The target is a bacterial universal stress protein.

Target sequence: MYKDILVTVDLDHESSWKKAVPVATKQAQSFGARLHVLTVVPTVGMSMVGQFFPKGYETKVLDAYNERLHQFVSEHIPSDIKVQHIVGQGTVYEVILQMAKKTNCDLIVIGSHRPELKDYLLGPNAARVVRHADCSVMVVRD

Starting nanobody binder, numbered sequentially along the chain: QVQLVESGGGLVQPGRSLRLSCAASGYIDFVYVSAWYRQAPGKQRELVASILRIVFAYYADSVKGRFTISRDNGKNTVYLQMNSLKPEDTAVYYCNVNLPEYWGQGTQVTVSS

The predicted pose of the binder on its target:
């Protein structure tokens, strides 16, 4: 029986959450678990894009991701589920593992399909999470 | 290999709207920044709007509140919704994506009575 479930969402790519979020929701409903919804802001390239944005944009980016995550949860997750919203920053799989430990999650739900991969191989973040997690991992394919 | 193709330009009266689209003709694995630039005759090209991924957008002061940039990753297409058009918005509009860098050929927008 799971008590704390981490589900990861890439807000830029629907395939990351289209099936994974409903699956995590059903698990949370079945077990009465708290759902921790994580999105990660990758840090790669942030310094290289400053010329397209005003000074101080980094803080505004984090605020925008937080607002978008709250909107996402209100649109896709029933209000009767206890939800923690988490915006992490850094390397995606490392942030997932760190947040699962920090929030004491006993299940990680992750989607791993990329459209250009034609076979059954896991995406690199899902594979690394499976290898290194201290808790159960559910990989949801689309 | 990859070509960006703009569409949606044209001649319109002041106060009207246009929606520009920019679609990639090939595969792009990852787009970090999408942007629209414009260039009026005899002037330098200027940034109109930019968007980080699909979440954080920035606008030039001259278009803020009137224009909206967005991106649809599923269609690999970036958009510019242009409302309340003014004669000073007349220009060739270019779409641009970065990391990796590609440019479109441009589409003419003319706002005139």
């Amino acid at each position: 029986m799971y008590k704390d479930i981490l589900v990861t969402v890439d807000l830029d790519h629907e395939s990351s959450w289209k099936k994974a979020v409903p699956v995590a929701t059903k698990q949370a409903q079945s077990f009465g678990a708290r759902l921790h919804v994580l999105t990660v802001v990758p840090t790669v390239g942030m310094s290289m894009v400053g010329q397209f944005f005003p000074k101080g944009y980094e803080t505004k980016v984090l605020d925008a991701y937080n607002e978008r995550l709250h909107q996402f949860v209100s649109e896709h997750i029933p209000s009767d589920i206890k939800v923690q919203h988490i915006v992490g920053q850094g390397t995606v799989y490392e942030v997932i593992l760190q947040m699962a430990k920090k929030t004491n999650c006993d299940l990680i739900v992750i989607g791993s399909h990329r459209p250009e991969l034609k076979d059954y191989l896991l995406g690199p973040n899902a594979a690394r999470v499976v290898r290194h997690a201290d808790c159960s991992v559910m990989v949801v394919r689309d | 290999q990859v070509q960006l193709v703009e569409s949606g330009g044209g001649l319109v009266q002041p106060g009207r709207s246009l929606r520009l689209s920019c679609a990639a003709s090939g595969y792009i694995d990852f787009v970090y920044v999408s942007a629209w630039y414009r260039q009026a005759p005899g002037k330098q090209r200027e940034l109109v709007a930019s968007i980080l991924r699909i979440v954080f957008a920035y606008y030039a002061d001259s278009v803020k509140g009137r224009f909206t940039i967005s991106r649809d990753n599923g269609k690999n297409t970036v958009y510019l919704q242009m409302n309340s058009l003014k004669p000073e918005d007349t220009a060739v509009y270019y779409c641009n994506v970065n990391l990796p860098e590609y440019w479109g050929q441009g589409t003419q927008v003319t706002v005139s009575s």

Every structure here, and every gain or loss in binding, is a computational estimate rather than a measurement.

Problem: Do Y27M, V33T and F56L compromise the binder's recognition of the target?

Solution: Yes, predicted recognition is compromised, so the starting design remains the reference, the best design so far. In its CDR1, Tyr27 rests on target Glu116 and Val33 on target Val49, Phe52 and Phe53. In CDR2, Phe56 covers target Phe53, Tyr57, Lys60, Val61 and Ala64. The candidate cannot be placed reliably, but a smaller leucine and a polar threonine may suit these largely hydrophobic surfaces less well.

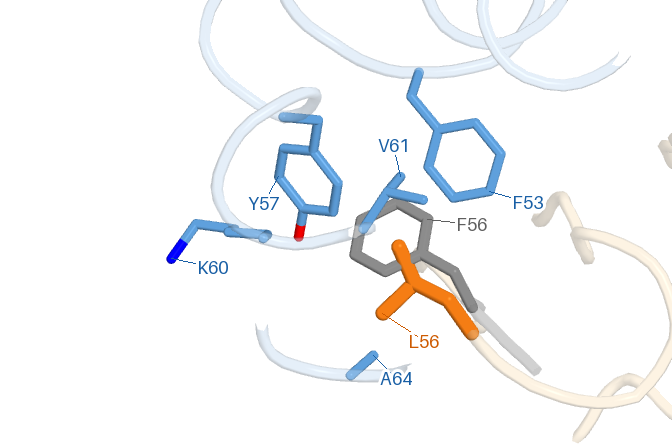
F56L near target Phe53, Tyr57 and Val61, with the old side chain gray, the new one orange and target residues blue. Only one of the repeated predictions is pictured each time, with dashes for its possible hydrogen bonds; the text follows the consensus of the predictions, so the two can differ.

Problem: Should Y27R, Y32R and F56G go into the affinity-maturation round?

Solution: No; they are predicted to undermine binding severely. The reference's Tyr32, in CDR1, hydrogen-bonds to the backbone of target Pro42 and Val44 and lies against Val44, Gly45, Met46 and Val49. No dependable pose emerges, though trading three aromatic rings for two charges and a glycine plausibly removes too much nonpolar contact.

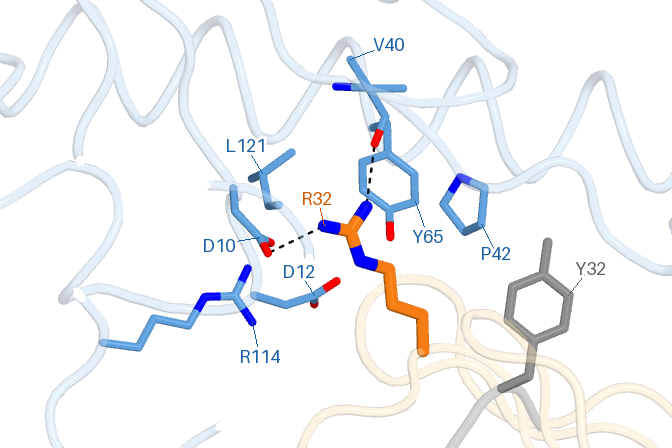
Y32R with target Asp10, Asp12, Pro42 and Tyr65.

Problem: Does the variant with I51F, R53N, I54H and N98E enhance binding?

Solution: No, predicted binding falls sharply. In the reference's CDR2, Ile51 only grazes target Phe53, Arg53 forms salt bridges with target Asp10 and Asp12, and Ile54 meets Asp12 through packing and a backbone hydrogen bond. Asn98, in CDR3, sits on target Phe52, an unpromising partner for glutamate. With the new pose uncertain, no one mutation can be blamed.

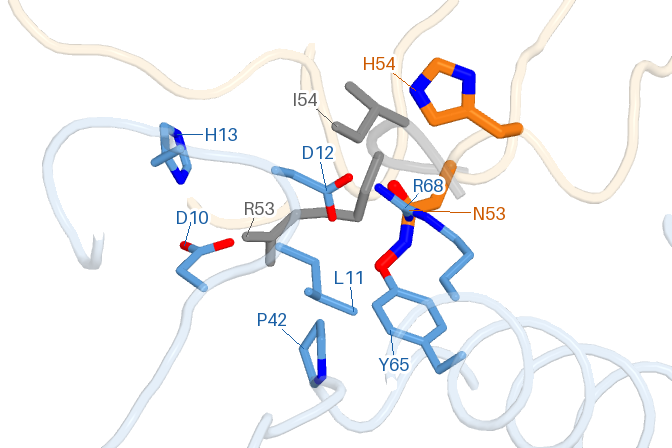
R53N and I54H near target Asp10, Asp12 and His13.

Problem: Is recognition compromised by V55A, F56M, Y58R and N98R?

Solution: Yes, it is predicted to weaken. The reference's Val55, in CDR2, contacts Ala64 and Tyr65 on a target helix, while Tyr58 lies against Phe53 and Pro54 in a target loop. The candidate has no trustworthy placement. Shrinking one side chain, removing two rings and adding two charges probably makes a poorer match to these nonpolar groups.

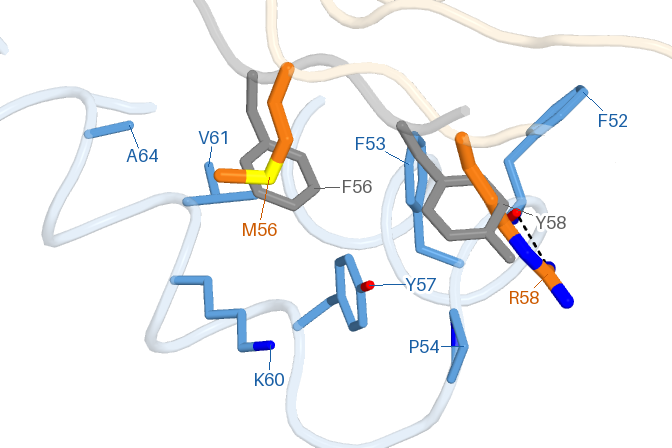
F56M and Y58R beside target Phe53, Pro54, Tyr57 and Val61.

Problem: Do Y27L, R53I, I54M and N98T belong in the maturation round?

Solution: No; binding is expected to suffer badly. The mutations remove the binder's Arg53 salt bridges and alter its contacts with target Glu116, Asp12 and Phe52. Extra hydrophobicity may offer little beside acidic residues, but the pose is too uncertain to establish a cause.

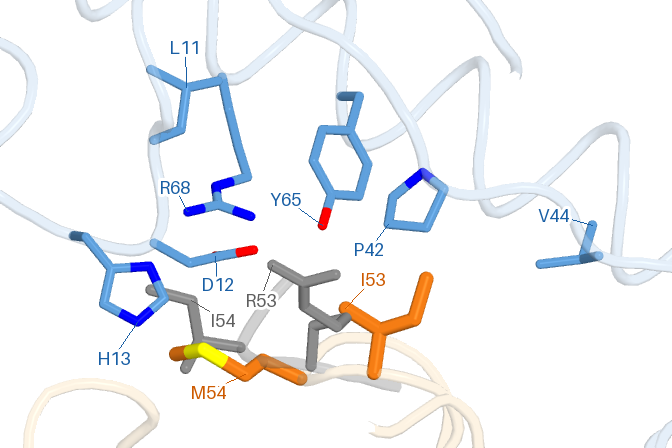
R53I and I54M near target Asp12, Pro42 and Tyr65.

Problem: Does combining Y32I, V33P, L52I and R53E enhance binding?

Solution: No, computed binding is greatly reduced, and the model cannot settle on a pose. Glutamate at binder position 53 would face the negative charges of target Asp10 and Asp12, and proline may distort CDR1. The reference's Leu52, in CDR2, contacts target Phe53 and Val61, and isoleucine would change that fit. These possible effects cannot be separated.

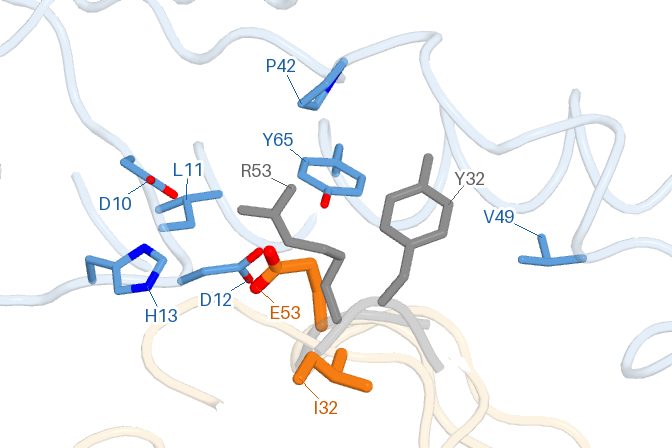
R53E and Y32I, laid onto the reference's pose, near target Asp10, Asp12, Pro42 and Val49.

Problem: Do V33L and S50Y compromise recognition?

Solution: Yes, the predicted damage is large. The reference's small Ser50, in CDR2, hydrogen-bonds to the backbone of target Phe52 and touches Phe53, and binder Val33 contacts both rings. Enlarging the two together may crowd this spot, although there is no reliable structure to confirm it.

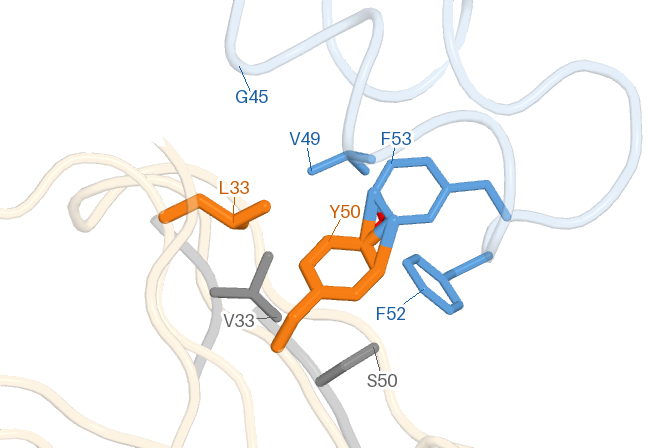
V33L and S50Y with target Val49, Phe52 and Phe53.

Problem: Should F56Y and N98V go into the maturation round?

Solution: Yes; they are predicted to boost binding, and this candidate becomes the reference. Tyr56 keeps an aromatic ring against target Phe53, Lys60, Val61 and Ala64, though it loses Tyr57. Val98 contacts target Phe52, as asparagine did, and binder Ala35, Tyr37 and Ser50 now pack on that ring too. Better enclosure of target Phe52 may explain the gain, but neither mutation is tested alone.

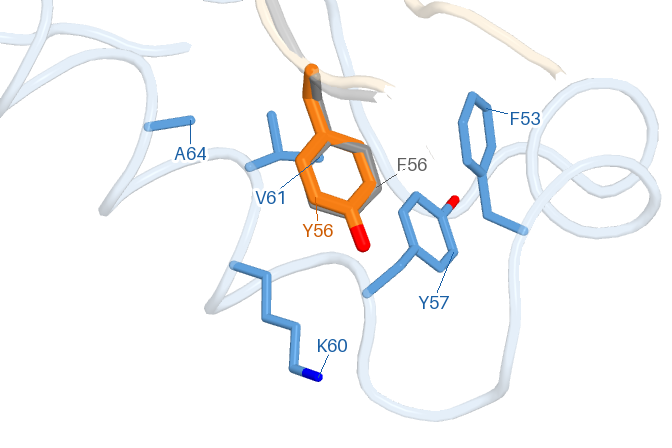
F56Y beside target Phe53, Lys60, Val61 and Ala64.

Problem: Does the variant carrying L52R and V98A enhance binding?

Solution: No, predicted binding drops steeply, leaving no credible pose. Arginine would bring a charge to where binder Leu52 meets target Phe53 and Val61, and burying an unpaired charge is usually costly. Alanine also offers target Phe52 less surface than binder Val98 does.

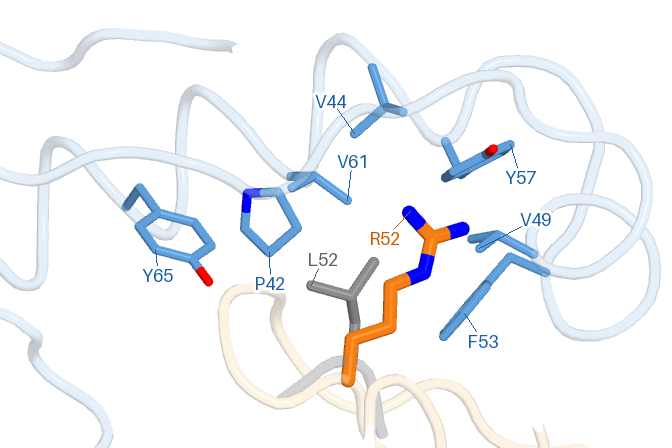
L52R, laid onto the reference's pose, among target Val49, Phe53, Val61 and Tyr65.

Problem: Do Y27K, I54E and L99W compromise recognition?

Solution: Yes, predicted recognition is severely compromised. Binder Glu54 keeps the backbone hydrogen bond to target Asp12 but places a like charge beside it, which probably repels. The bond from position 54 to target Arg68 disappears, as does that from framework Asn73 to Asp12. In CDR3, Trp99 fails to keep leucine's contact with target Met48, and Lys27 loses tyrosine's faint touch on target Pro115 and Glu116.

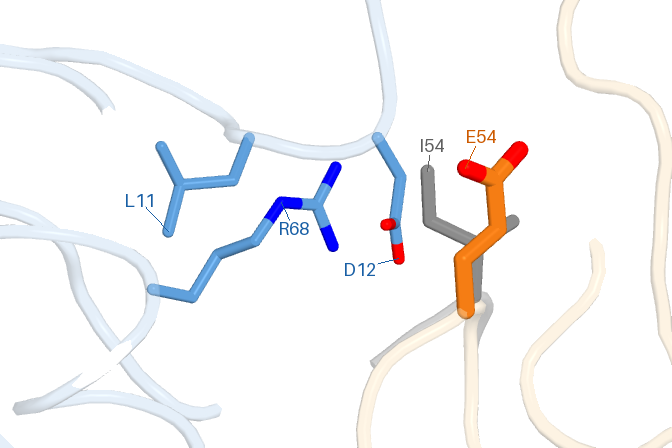
I54E with target Leu11, Asp12 and Arg68.

Problem: Are L52S and Y56F worth taking into the maturation round?

Solution: No; they are expected to weaken binding greatly, and the placement becomes unreliable. Y56F restores the starting residue, giving up only a hydroxyl. L52S looks more disruptive, since a small polar serine cannot cover target Phe53 and Val61 as leucine does, but that attribution is an inference.

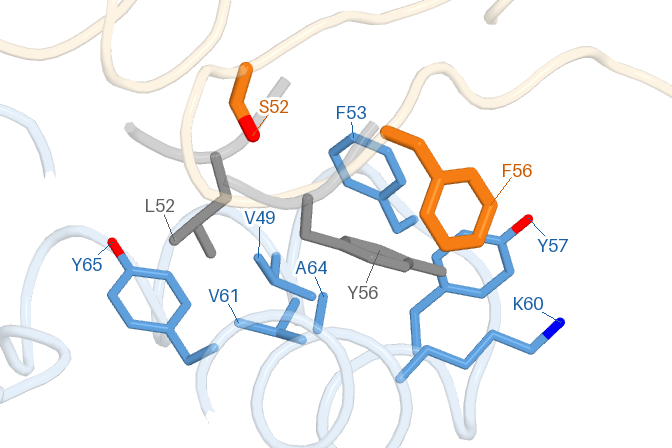
Y56F and L52S near target Phe53, Val61, Ala64 and Tyr65.

Problem: Does the combination of Y27R, A35P, S50L and N96D enhance binding?

Solution: No, modelled binding is much poorer. The reference's Ala35 (CDR1) and Ser50 both pack on target Phe52, and Asn96 (CDR3) brushes it. Proline could disturb the binder's backbone, leucine lacks serine's hydrogen-bonding hydroxyl, and aspartate adds charge beside the ring. Any of these might matter, as no firm pose is found.

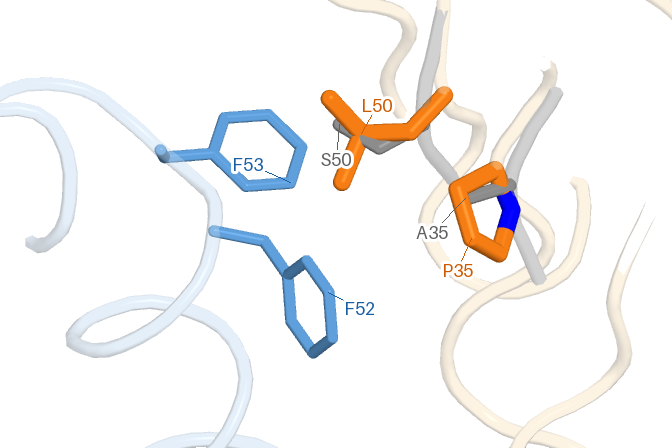
S50L and A35P beside target Phe52 and Phe53.

Problem: Is recognition compromised by Y32R and L52H?

Solution: Yes, heavily so in the prediction. In the reference, Tyr32 now rests on target Pro42 and Val49, and Leu52 on target Phe53 and Val61. The candidate's position is unresolved, but both replacements are more polar and presumably ill suited to those hydrophobic partners.

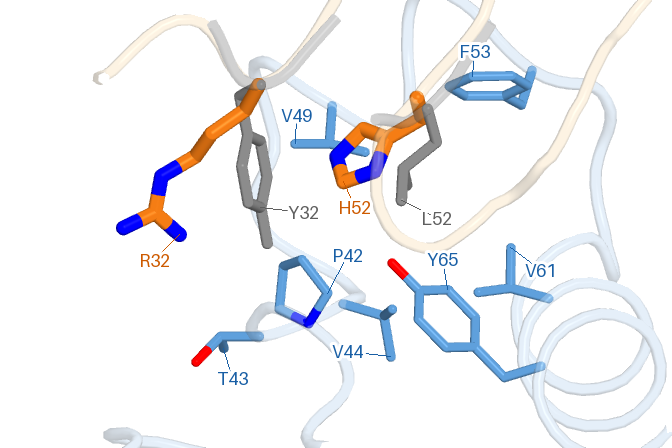
Y32R and L52H, laid onto the reference's pose, near target Pro42, Val49, Phe53 and Val61.

Problem: Should R53Y, Y58M and V98M go into the maturation round?

Solution: No; they are predicted to undermine binding substantially. The binder gives up its salt bridges to target Asp10 and Asp12 and its ring against target Phe53 and Pro54, while a longer side chain must fit beside target Phe52. Without a dependable pose, it is unclear which change matters.

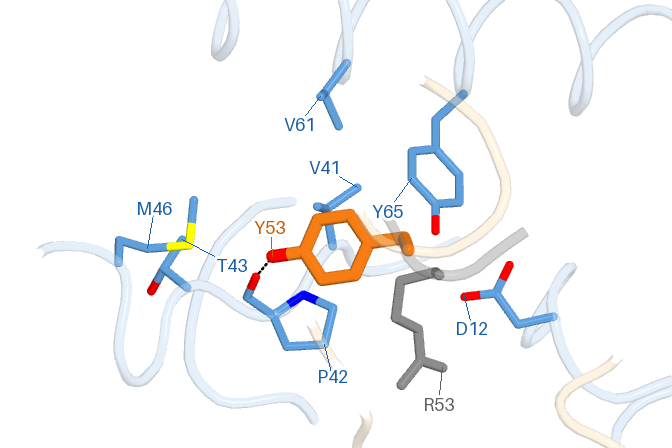
R53Y near target Asp12, Pro42 and Tyr65.

Problem: Does the variant with Y32I, L52F and V98N enhance binding?

Solution: Yes, predicted binding improves, making this the new reference. The binder's new Phe52 keeps leucine's contacts with target Phe53 and Val61 and also reaches Val41, Pro42, Val49 and Tyr65. Filling this hydrophobic pocket is a likely contributor, though it is not isolated. Ile32 only skims target Met46 and Val49, and the restored Asn98 skims target Met48 and Phe52. Binder Asn96 and Pro100 now pack on target Phe52 as Leu47 leaves it, and Pro100 also meets target Met48.

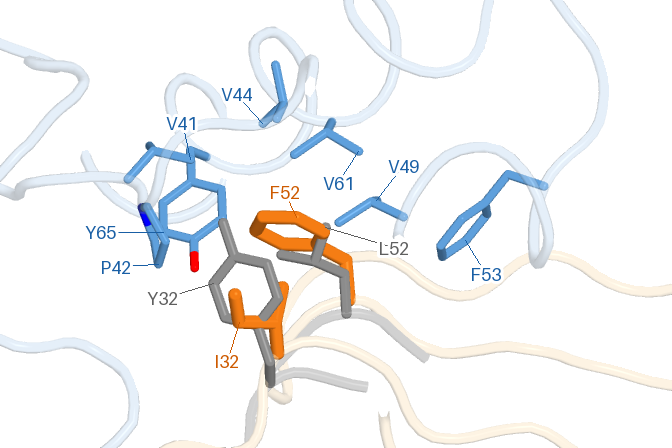
L52F and Y32I among target Val41, Pro42, Val49, Phe53, Val61 and Tyr65.

Problem: Do F30R, V33L, R53G and E101D compromise recognition?

Solution: No, predicted recognition improves, and all four pass into the reference. The pose shifts: Leu33 contacts target Met48 and Phe53, whereas valine met Val49, Phe52 and Phe53. Binder Ile32 settles on target Pro42 and Met48, and framework Leu47 reaches target Phe53. Arg30, in CDR1, keeps little of phenylalanine's contact with target Pro42, and CDR3 position 101 makes no lasting contact before or after.

Gly53 gives up the salt bridges, while binder Ala35 and Ser50 lose their contacts with target Phe52. The new packing may outweigh these losses, but the contacts do not fully explain the gain. V33L also appeared in a poor candidate with S50Y, so it is no guarantee of improvement.

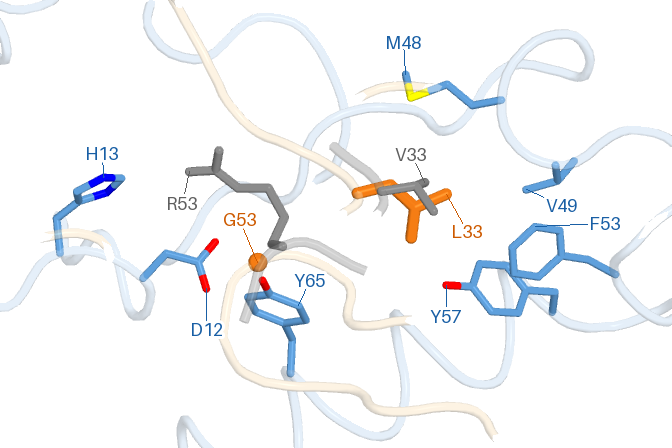
V33L and R53G with target Asp12, Met48, Phe53 and Tyr65.

Problem: Do Y27R, L33H and S50Y belong in the maturation round?

Solution: No; the predicted loss of binding is large. His33 trades leucine's packing on target Met48 and Phe53 for a contact with Val49 and a hydrogen bond to the Gly45 backbone. Tyr50 adds target Val49 to serine's Phe53 contact, and Arg27 stays peripheral. The pose moves, taking binder Ile32 off target Met48 and binder Phe52 off target Pro42 and Val44, toward Met46. The new contacts apparently do not repay the lost packing.

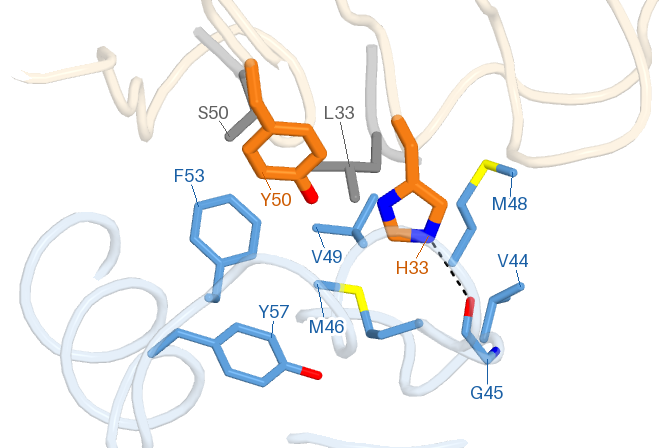
L33H and S50Y near target Gly45, Met48, Val49 and Phe53.

Problem: Does the variant with I32L, I54R, V55I and Y56F enhance binding?

Solution: No, predicted binding is far weaker, so the reference stands. Ile55 and Phe56 keep their predecessors' partners on the target helix, and Arg54 adds a hydrogen bond to the target Asp12 backbone. Binder Ser50 gains one to target Tyr57, and Tyr37 swaps packing on target Phe52 for a bond to its backbone. However, Leu32 loses target Met48, and binder Phe52 again exchanges target Pro42 and Val44 for Met46. Hydrophobic fit seems to count for more than the added bonds.

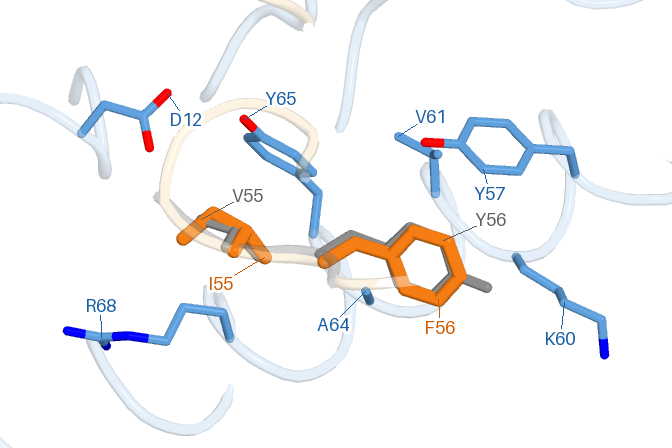
Y56F and V55I beside target Tyr57, Val61, Ala64, Tyr65 and Arg68.

The best design overall carries F30R, Y32I, V33L, L52F, R53G, F56Y and E101D, with position 98 back at asparagine. It is predicted to bind far better than the starting design, and its interface is modelled with confidence.

Final sequence: QVQLVESGGGLVQPGRSLRLSCAASGYIDRVILSAWYRQAPGKQRELVASIFGIVYAYYADSVKGRFTISRDNGKNTVYLQMNSLKPEDTAVYYCNVNLPDYWGQGTQVTVSS

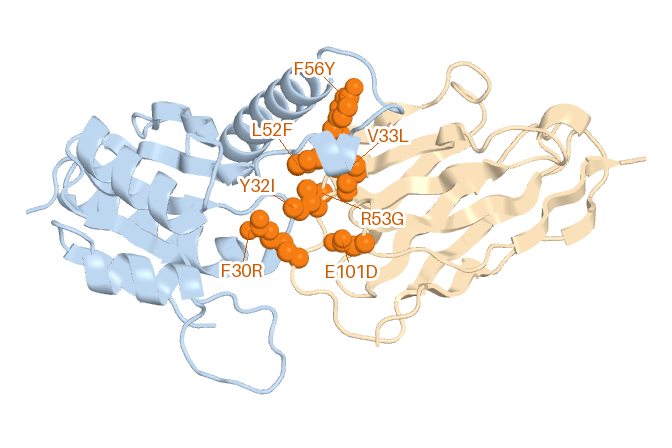
The whole final complex, with the target pale blue, the binder pale orange and side chains that differ from the start as orange spheres.

For this target, the predictions favor a mostly hydrophobic interface centered on CDR2. Binder position 52 suits phenylalanine, against target Val41, Pro42, Val44, Val61 and Tyr65. Tyr56 and Val55 cover the target helix from Tyr57 to Arg68, and Tyr58 lies on target Phe53, Pro54 and Tyr57. Aliphatic side chains at binder positions 32, 33 and 99 gather around target Met48, while framework Tyr37 and Leu47 meet target Phe52. Binder Ile54 and Asn73 hold target Asp12 through hydrogen bonds involving backbone atoms, and a salt bridge from position 53 is dispensable.

Although the mutations always come in groups, the predictions argue against polar or charged residues at binder position 52, bulk at 50, loss of the aromatic rings at 56 and 58, and acidic side chains beside target Asp12. They favor keeping the hydrophobic packing intact over trading it for extra hydrogen bonds.